# Designing an antibody Fv against a GIY-YIG domain protein

The target was a GIY-YIG domain-containing protein from Flavobacteriaceae, possibly one domain of the full protein.

Target sequence: MIQNPVFTIKKFDFDSSLVDEFNNIHYVKDLWPIVYILSDGNVNEAYIGETTDAYARMSSHLKNNIKNKLTAIHLISSEKFNKSATLDIESNLIKYISGDGQYKLINGNIGLV

Starting Fv: VH: EVQLEQSGAELMKPGASVKISCKATGYTFTNNLIEWIKQRPGHSLEWIGEIYPKDGEAYYNEKVKGKVTFTADASSNTAYMQLSSLTSEDSAVYYCARFSFKDDYWGQGTTLTVSS VL: DIELTQSPATLSVTPGDSVSLSCRASQSISSQLHWYQQKSHESPRLLIKYAKRLISGIPSRFSGSGSGTDFTLSINSVETEDFGVYFCQQNYAYPLTFGGGTKLDIK

Here is the predicted structure of the unmutated complex.
């Protein structure tokens, strides 16, 4: 019985060097389900997502003219993650960050408050 | 095991539209990009674009602007590419693919022939 | 658009020869360069990802090198199954682009 799951949160600069950083992260190399937050503290913007292939997804984001202006990424993982868990966490983070109001989400599916 | 299975060969007349399907199995369809690639006989591979099935966000090669539309159906794990206003220049083999960190996974290809 | 220039266009060799195939990018693409083999009427087969990483199941006679703008695919002691067309592909910037290919022919 597990009462409190353990999460790992790692922060990196969101730029083209990220691929080298990912080589040192076993759950990224193993294509484990993750949740991530792209953010920029200067303009208080964020993007929240989930994926099973962080390399491919971040490569796409780094090419995207809106998301490539973000400067930091937080990777969130747990050995308990699966697709259902990562979708739930993504959805709840979107709700929390929207309600908090410190960051503007650029996800396009946030609720207006 | 990851598999991408494409719809069968198509014989079309100029001016028609066609929709090519790509059914994904063996991975989480919605949170992984699908790439579309064209190869004309005797030519290299040409990237058409990509779609993120979860939200339908797509990026198209500027060369195919107005020709191609991507869609995805999460309930059937199937991505689609529609080509409109077909010409002989559209005769090619079309591939769907998933580019992943460990490997790439390609569909078997769909041959489109556009003739008078 | 990032242009990938492959040379030579065709390479005729005898099984057992060692060969090097060149791919040159029109601007730096870091290590975002991938190598494919394509045989007649087949889908491309990934050989090398991120310039140097050999894909599982690909024979160790294949290797990749380079970074930035100049990349090389090497085949040590070509076997008869290696004949076909080889493409490089970049995933650094939109649009993704492929090289024109190098055809590896017998003799």

The site centered on target E50 and T51 in a strand, T52 and D53 in a loop, and Y55, R57, S60 and K63 in the helix that follows. Around them lay target N23, K29, L31, K67 and K83, making a largely polar surface with both kinds of charge.

Binder residues are marked VH or VL, and numbering is sequential along each chain. Each trial modified the incumbent, the best design up to that point. All structures and binding outcomes here were computed rather than measured.

## Trial 1: VH F101Y/VL Y94F

For VH F101Y/VL Y94F, the predicted outcome was a gain of affinity over the starting Fv. In CDR-H3, VH Y101 behaved like the phenylalanine before it, resting against target K29 and Y55 with a backbone hydrogen bond to target D53. In CDR-L3, VL F94 gave up a hydrogen bond to target S60 but stayed against target K63.

One ring gained a hydroxyl and the other lost one, and the contacts did not explain the benefit. Both replacements were carried forward.

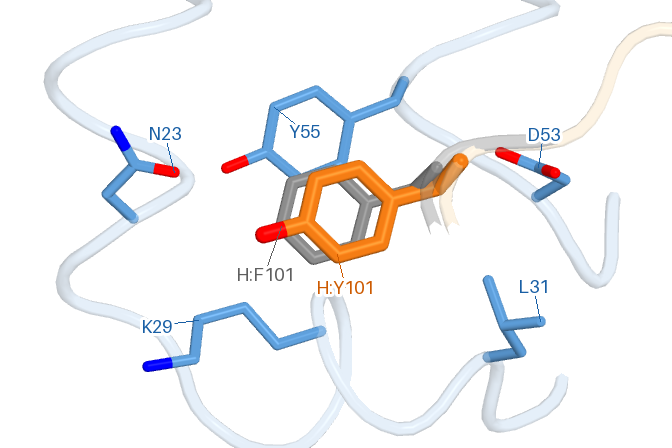
VH F101Y, with the old side chain in gray, the new one in orange, and target N23, K29, D53 and Y55 in blue. These views use one predicted model apiece and draw its polar contacts as dashes; the description keeps to bonds found in a majority of the models.

## Trial 2: VH N31H/Y52K

VH N31H/Y52K came out as probably far looser than the incumbent in the prediction. VH N31, in CDR-H1, had hydrogen-bonded to target E50 and touched target T51. VH Y52, in CDR-H2, had bonded to the backbone of target E50 while lying against target R57.

The variant could not be placed reliably and was dropped. Lysine may have brought an unwelcome positive charge beside target R57, though the bulkier histidine could also have contributed.

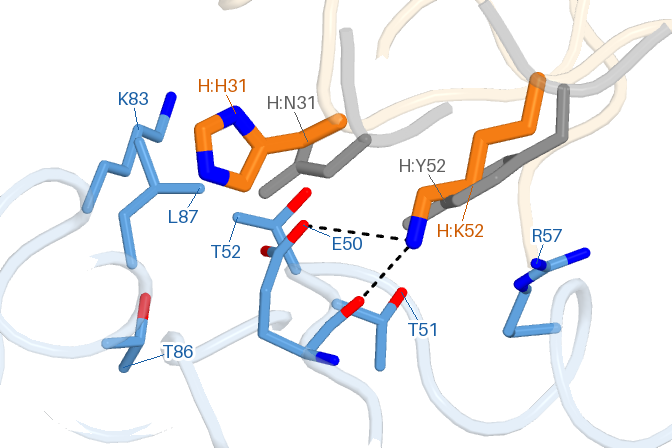
VH N31H/Y52K with target E50, T51, T52, R57 and K83.

## Trial 3: VH S100R/VL Q32Y

VH S100R/VL Q32Y was predicted to weaken affinity sharply. VH S100 had hydrogen-bonded to target D53, while VL Q32, in CDR-L1, had only grazed target V19.

Arginine near an aspartate sounds attractive, but a space suited to serine may not hold so long a side chain. With no dependable model of the complex, that remained a guess. The incumbent stayed.

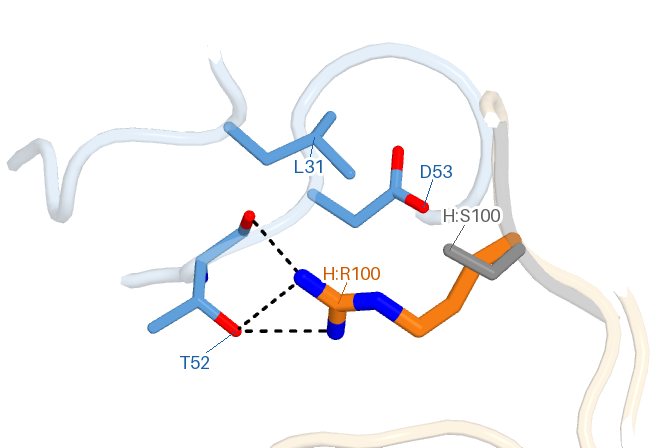
VH S100R with target L31, T52 and D53.

## Trial 4: VH Y52M/VL R53Y

The VH Y52M/VL R53Y variant, set against the incumbent, was a weaker predicted binder. VH M52 still lay against target R57 but lost the bond to the target E50 backbone. VL position 53 made no lasting target contact with either side chain. Elsewhere, VH E57 gained a hydrogen bond to target Y47, and VH N31 lost its packing against target T51.

A flexible methionine may be a poorer partner than a ring for arginine's flat, charged end. Neither replacement was kept.

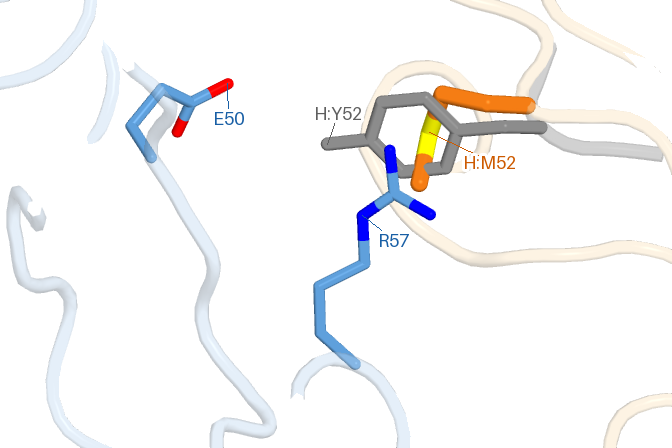
VH Y52M with target E50 and R57.

## Trial 5: VH E50R/Y52R

For VH E50R/Y52R, the predicted outcome was a large loss of affinity. The replacements removed the glutamate that had hydrogen-bonded to target S60 and the ring beside target R57.

No convincing bound arrangement emerged. Two new arginines facing target R57, K63 and K67 plausibly caused repulsion and crowding. The incumbent was retained.

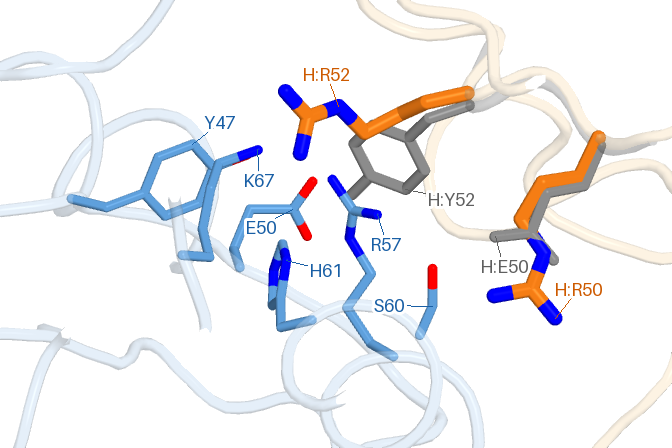
VH E50R/Y52R laid onto the earlier design's pose, with target Y47, E50, R57, S60 and K67.

## Trial 6: VH N31S/E57G

VH N31S/E57G was modelled as probably looser than the incumbent. VH S31 remained well connected, keeping the hydrogen bond to target E50 and adding one to target K83, plus a backbone bond to target T51. VH G57, however, lost the glutamate's salt bridges to target R57 and K67.

The missing charge pairing seemed the likelier cause, although the two replacements were not tested separately. Both were discarded.

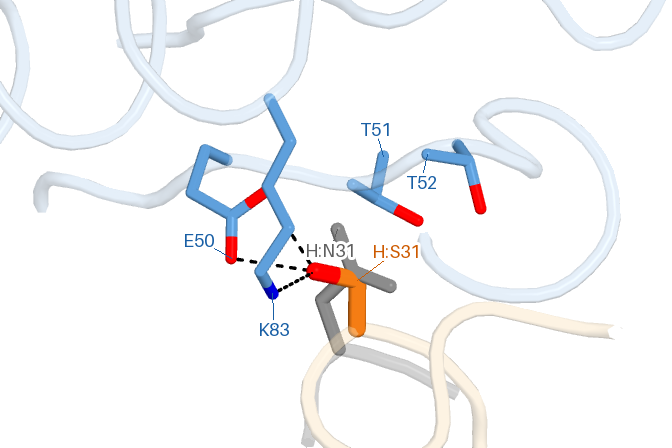
VH N31S with target E50, T51, T52 and K83.

## Trial 7: VH Y101P/VL R53K

VH Y101P/VL R53K was predicted to reduce affinity greatly. VH Y101 had used its ring against target K29 and Y55 and made a backbone bond to target D53. VL R53 had made no stable contact.

Proline lacks both an aromatic ring and a backbone NH, and it restricts loop shape, so it was the more plausible culprit. No trustworthy structure was available to check this, and the incumbent stood.

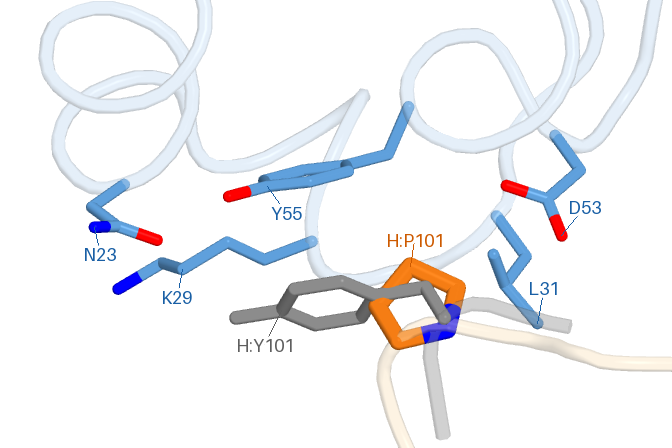
VH Y101P with target N23, K29, D53 and Y55.

## Trial 8: VH T28D/Y52S

Set against the incumbent, VH T28D/Y52S was a much weaker binder in the prediction. VH T28 had rested against target K83, which aspartate hardly reached despite its complementary charge. VH S52 lost the bond to the target E50 backbone and only brushed target R57, suggesting that a hydroxyl on a short side chain could not stand in for tyrosine.

New contacts from VH N31 to target K83 and from VH Y59 to target N64 did not make up the difference. The variant was dropped.

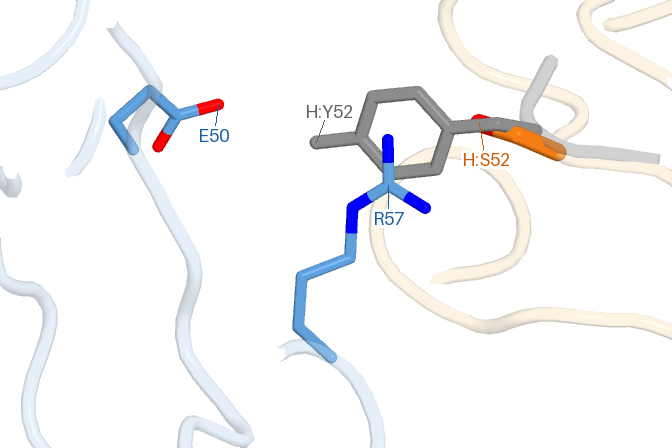
VH Y52S with target E50 and R57.

## Trial 9: VL Y50N/N91D

For VL Y50N/N91D, the predicted outcome was a gain of affinity. In CDR-L2, VL Y50 had scarcely met target Y55, whereas the smaller asparagine hydrogen-bonded to it. VL N91 had bonded to target S59 and K63, and aspartate made a backbone hydrogen bond to K63 instead. VH Y59 also gained packing and a hydrogen bond with target N64.

A negative charge near target K63 may have helped, though no salt bridge appeared in this model. The pair joined the incumbent.

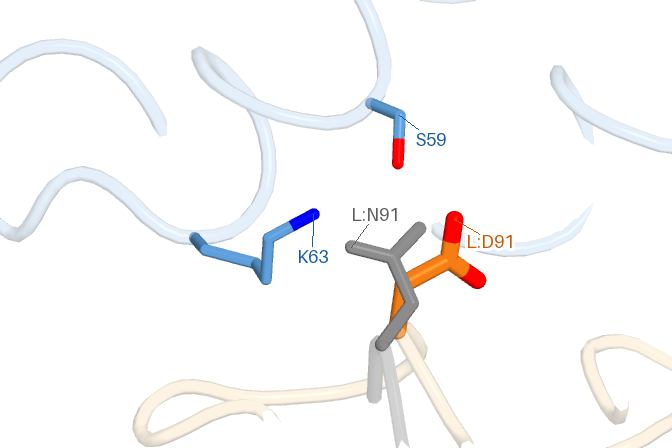
VL N91D with target S59 and K63.

## Trial 10: VH Y52G/S100D

VH Y52G/S100D was computed as probably far looser than the incumbent. Glycine removed the side chain that had engaged target E50 and R57. Aspartate put a negative charge where serine had bonded to target D53, itself negative.

Either change could have been damaging, but the binding geometry was too uncertain to tell. Neither was kept.

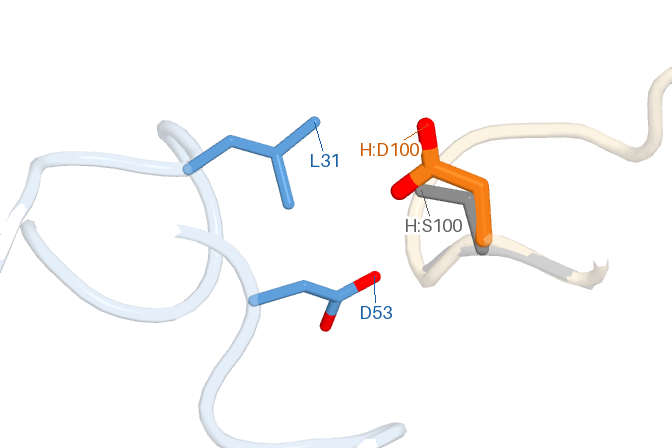
VH S100D with target L31 and D53.

## Trial 11: VH N31Y/Y101F

VH N31Y/Y101F was predicted to weaken affinity severely. VH Y31 leaned on target E50 and K83 but lost asparagine's hydrogen bonds to target E50 and T51. VH F101 preserved the ring packing and backbone bond, but merely touched target N23, to which VH Y101 was hydrogen-bonded in this incumbent.

Both replacements traded hydrogen bonds for packing, apparently a poor exchange on this polar surface. The incumbent stayed.

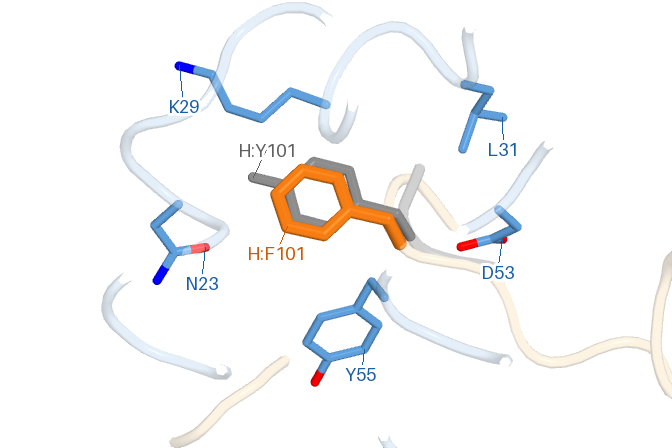
VH Y101F with target N23, K29, D53 and Y55.

## Trial 12: VH N32I/Y101E

The VH N32I/Y101E variant was a far weaker predicted binder than the incumbent. Isoleucine could not maintain the hydrogen bond from VH N32 to target T52. VH E101 still touched target Y55 but lost its hold on target N23, K29 and D53, perhaps repelled by that aspartate.

The disturbance spread: the bonds from VH S100 to target D53 and from VL N50 to target Y55 disappeared, although some packing was gained at target T52 and A56. The variant was set aside.

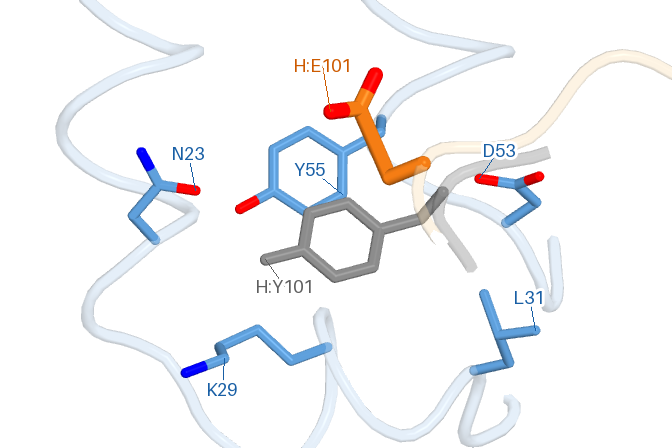
VH Y101E with target N23, K29, D53 and Y55.

## Trial 13: VH Y101V/VL Y92S

For VH Y101V/VL Y92S, the predicted outcome was a loss of affinity. Valine nestled among target K29, L31, D53 and Y55 and kept the backbone bond, but lost the hydrogen bond to target N23. VL position 92 made only glancing contact before and after.

Keeping the packing and backbone bond may explain why this loss was smaller than in the trials with proline or glutamate at VH 101, though the partner replacements differed. The incumbent was unchanged.

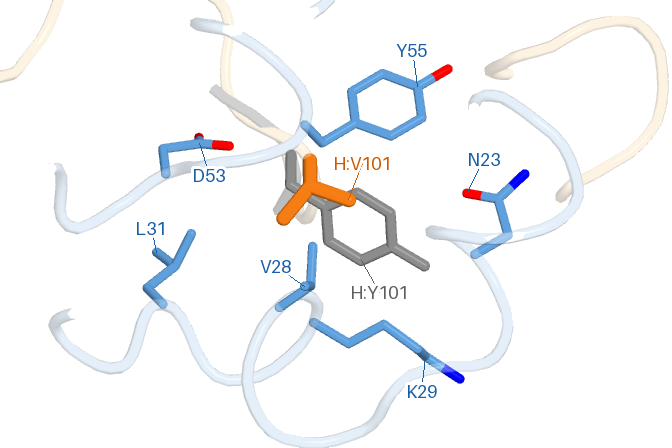
VH Y101V with target N23, K29, L31, D53 and Y55.

## Trial 14: VH N32I/S100N

VH N32I/S100N was probably looser than the incumbent, according to the prediction. VH I32 again lost the hydrogen bond to target T52. VH N100 settled against target L31 instead of bonding to target D53 as serine had.

Asparagine can donate hydrogen bonds too, so serine's short reach may have been what suited this spot. Neither replacement went forward.

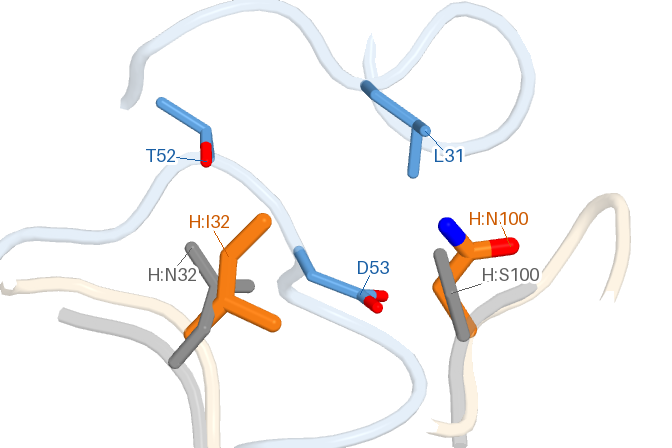
VH N32I/S100N with target L31, T52 and D53.

## Trial 15: VH Y52W/VL Q32L

VH Y52W/VL Q32L was predicted to improve affinity. VH W52 stayed against target R57 without tyrosine's bond to the target E50 backbone, while VL L32 made less contact with target V19 than glutamine had. Elsewhere, VL D91 exchanged its backbone bond to target K63 for a salt bridge, and VH N31 gained packing against target T52 and K83.

Tryptophan's broad ring is well suited to arginine, which suggested that an aromatic face mattered more at VH 52 than the hydrogen bond. Its effect was not isolated, however, and both replacements were adopted.

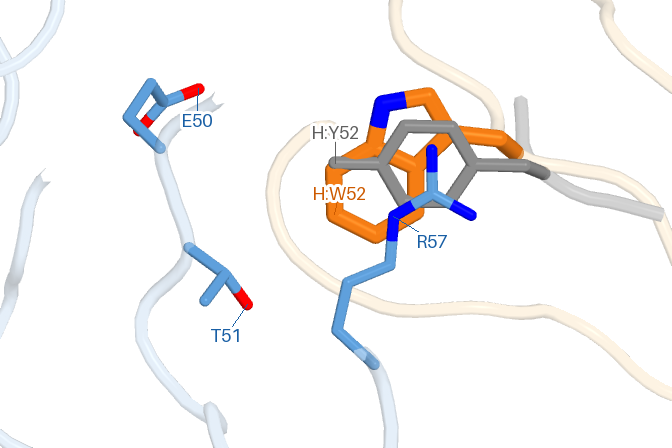
VH Y52W with target E50, T51 and R57.

## Trial 16: VH E57Q/Y101D

Set against the incumbent, VH E57Q/Y101D was predicted to be a much weaker binder. Glutamine removed the charge that had paired with target R57 and K67. Aspartate replaced the ring against target K29 and Y55 with an acid close to target D53.

The complex could not be modelled with confidence, so a poorer charge match was only an inference. The incumbent held.

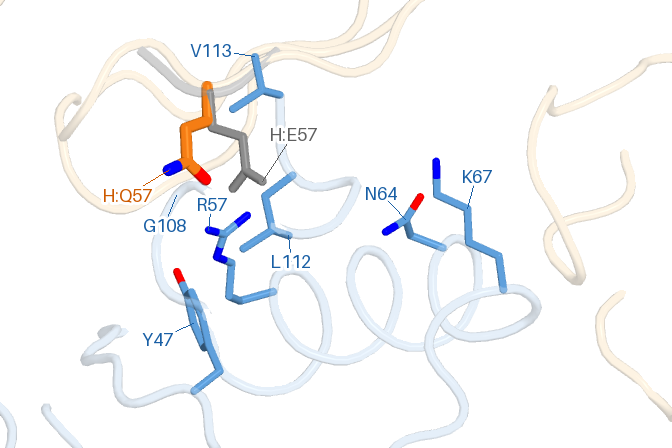
VH E57Q with target Y47, R57, N64 and K67.

## The final design

The best design came from trial 15 and carried VH Y52W/F101Y and VL Q32L/Y50N/N91D/Y94F. Its predicted binding was far better than that of the starting Fv, with moderate confidence in the modelled interface.

Final Fv: VH: EVQLEQSGAELMKPGASVKISCKATGYTFTNNLIEWIKQRPGHSLEWIGEIWPKDGEAYYNEKVKGKVTFTADASSNTAYMQLSSLTSEDSAVYYCARFSYKDDYWGQGTTLTVSS VL: DIELTQSPATLSVTPGDSVSLSCRASQSISSLLHWYQQKSHESPRLLIKNAKRLISGIPSRFSGSGSGTDFTLSINSVETEDFGVYFCQQDYAFPLTFGGGTKLDIK

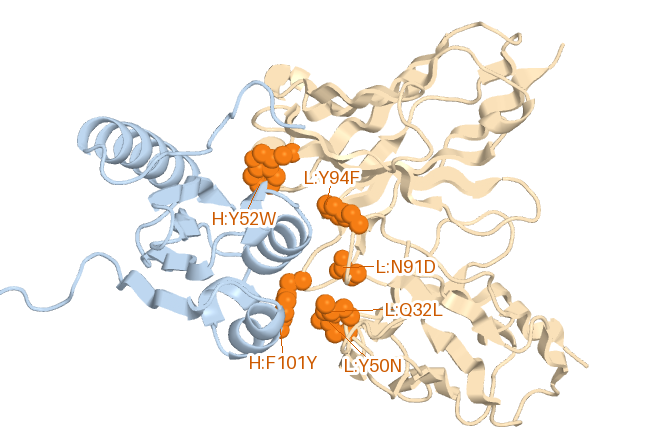
The final complex, with the target in pale blue, the binder in pale orange, and side chains that differ from the start as orange spheres.

## What this target wants from a binder

The predictions favored aromatic side chains at two anchors: tryptophan at VH 52 against target R57, and tyrosine at VH 101 against target K29 and Y55, within bonding reach of target N23. Along target E50 to D53, they favored small hydrogen-bonding residues, namely VH N31, N32 and S100.

Charges in the preferred design complemented the site. VH E57 faced target R57 and K67, VL D91 faced target K63, and the unvaried VH K54 faced target E50 and E90. VL F94 and L96 also lay against target K63, while VH E50 and VL N50 hydrogen-bonded to target S60 and Y55, respectively.

The predictions disfavored variants with a non-aromatic residue at VH 52 or 101, a larger side chain at VH 31, 32 or 100, or no acid at VH 57. The same went for added positive charge near target R57 and negative charge near target D53. Because replacements always came in pairs, these preferences are best supported where they recurred with different partners, as at VH 52, 100 and 101.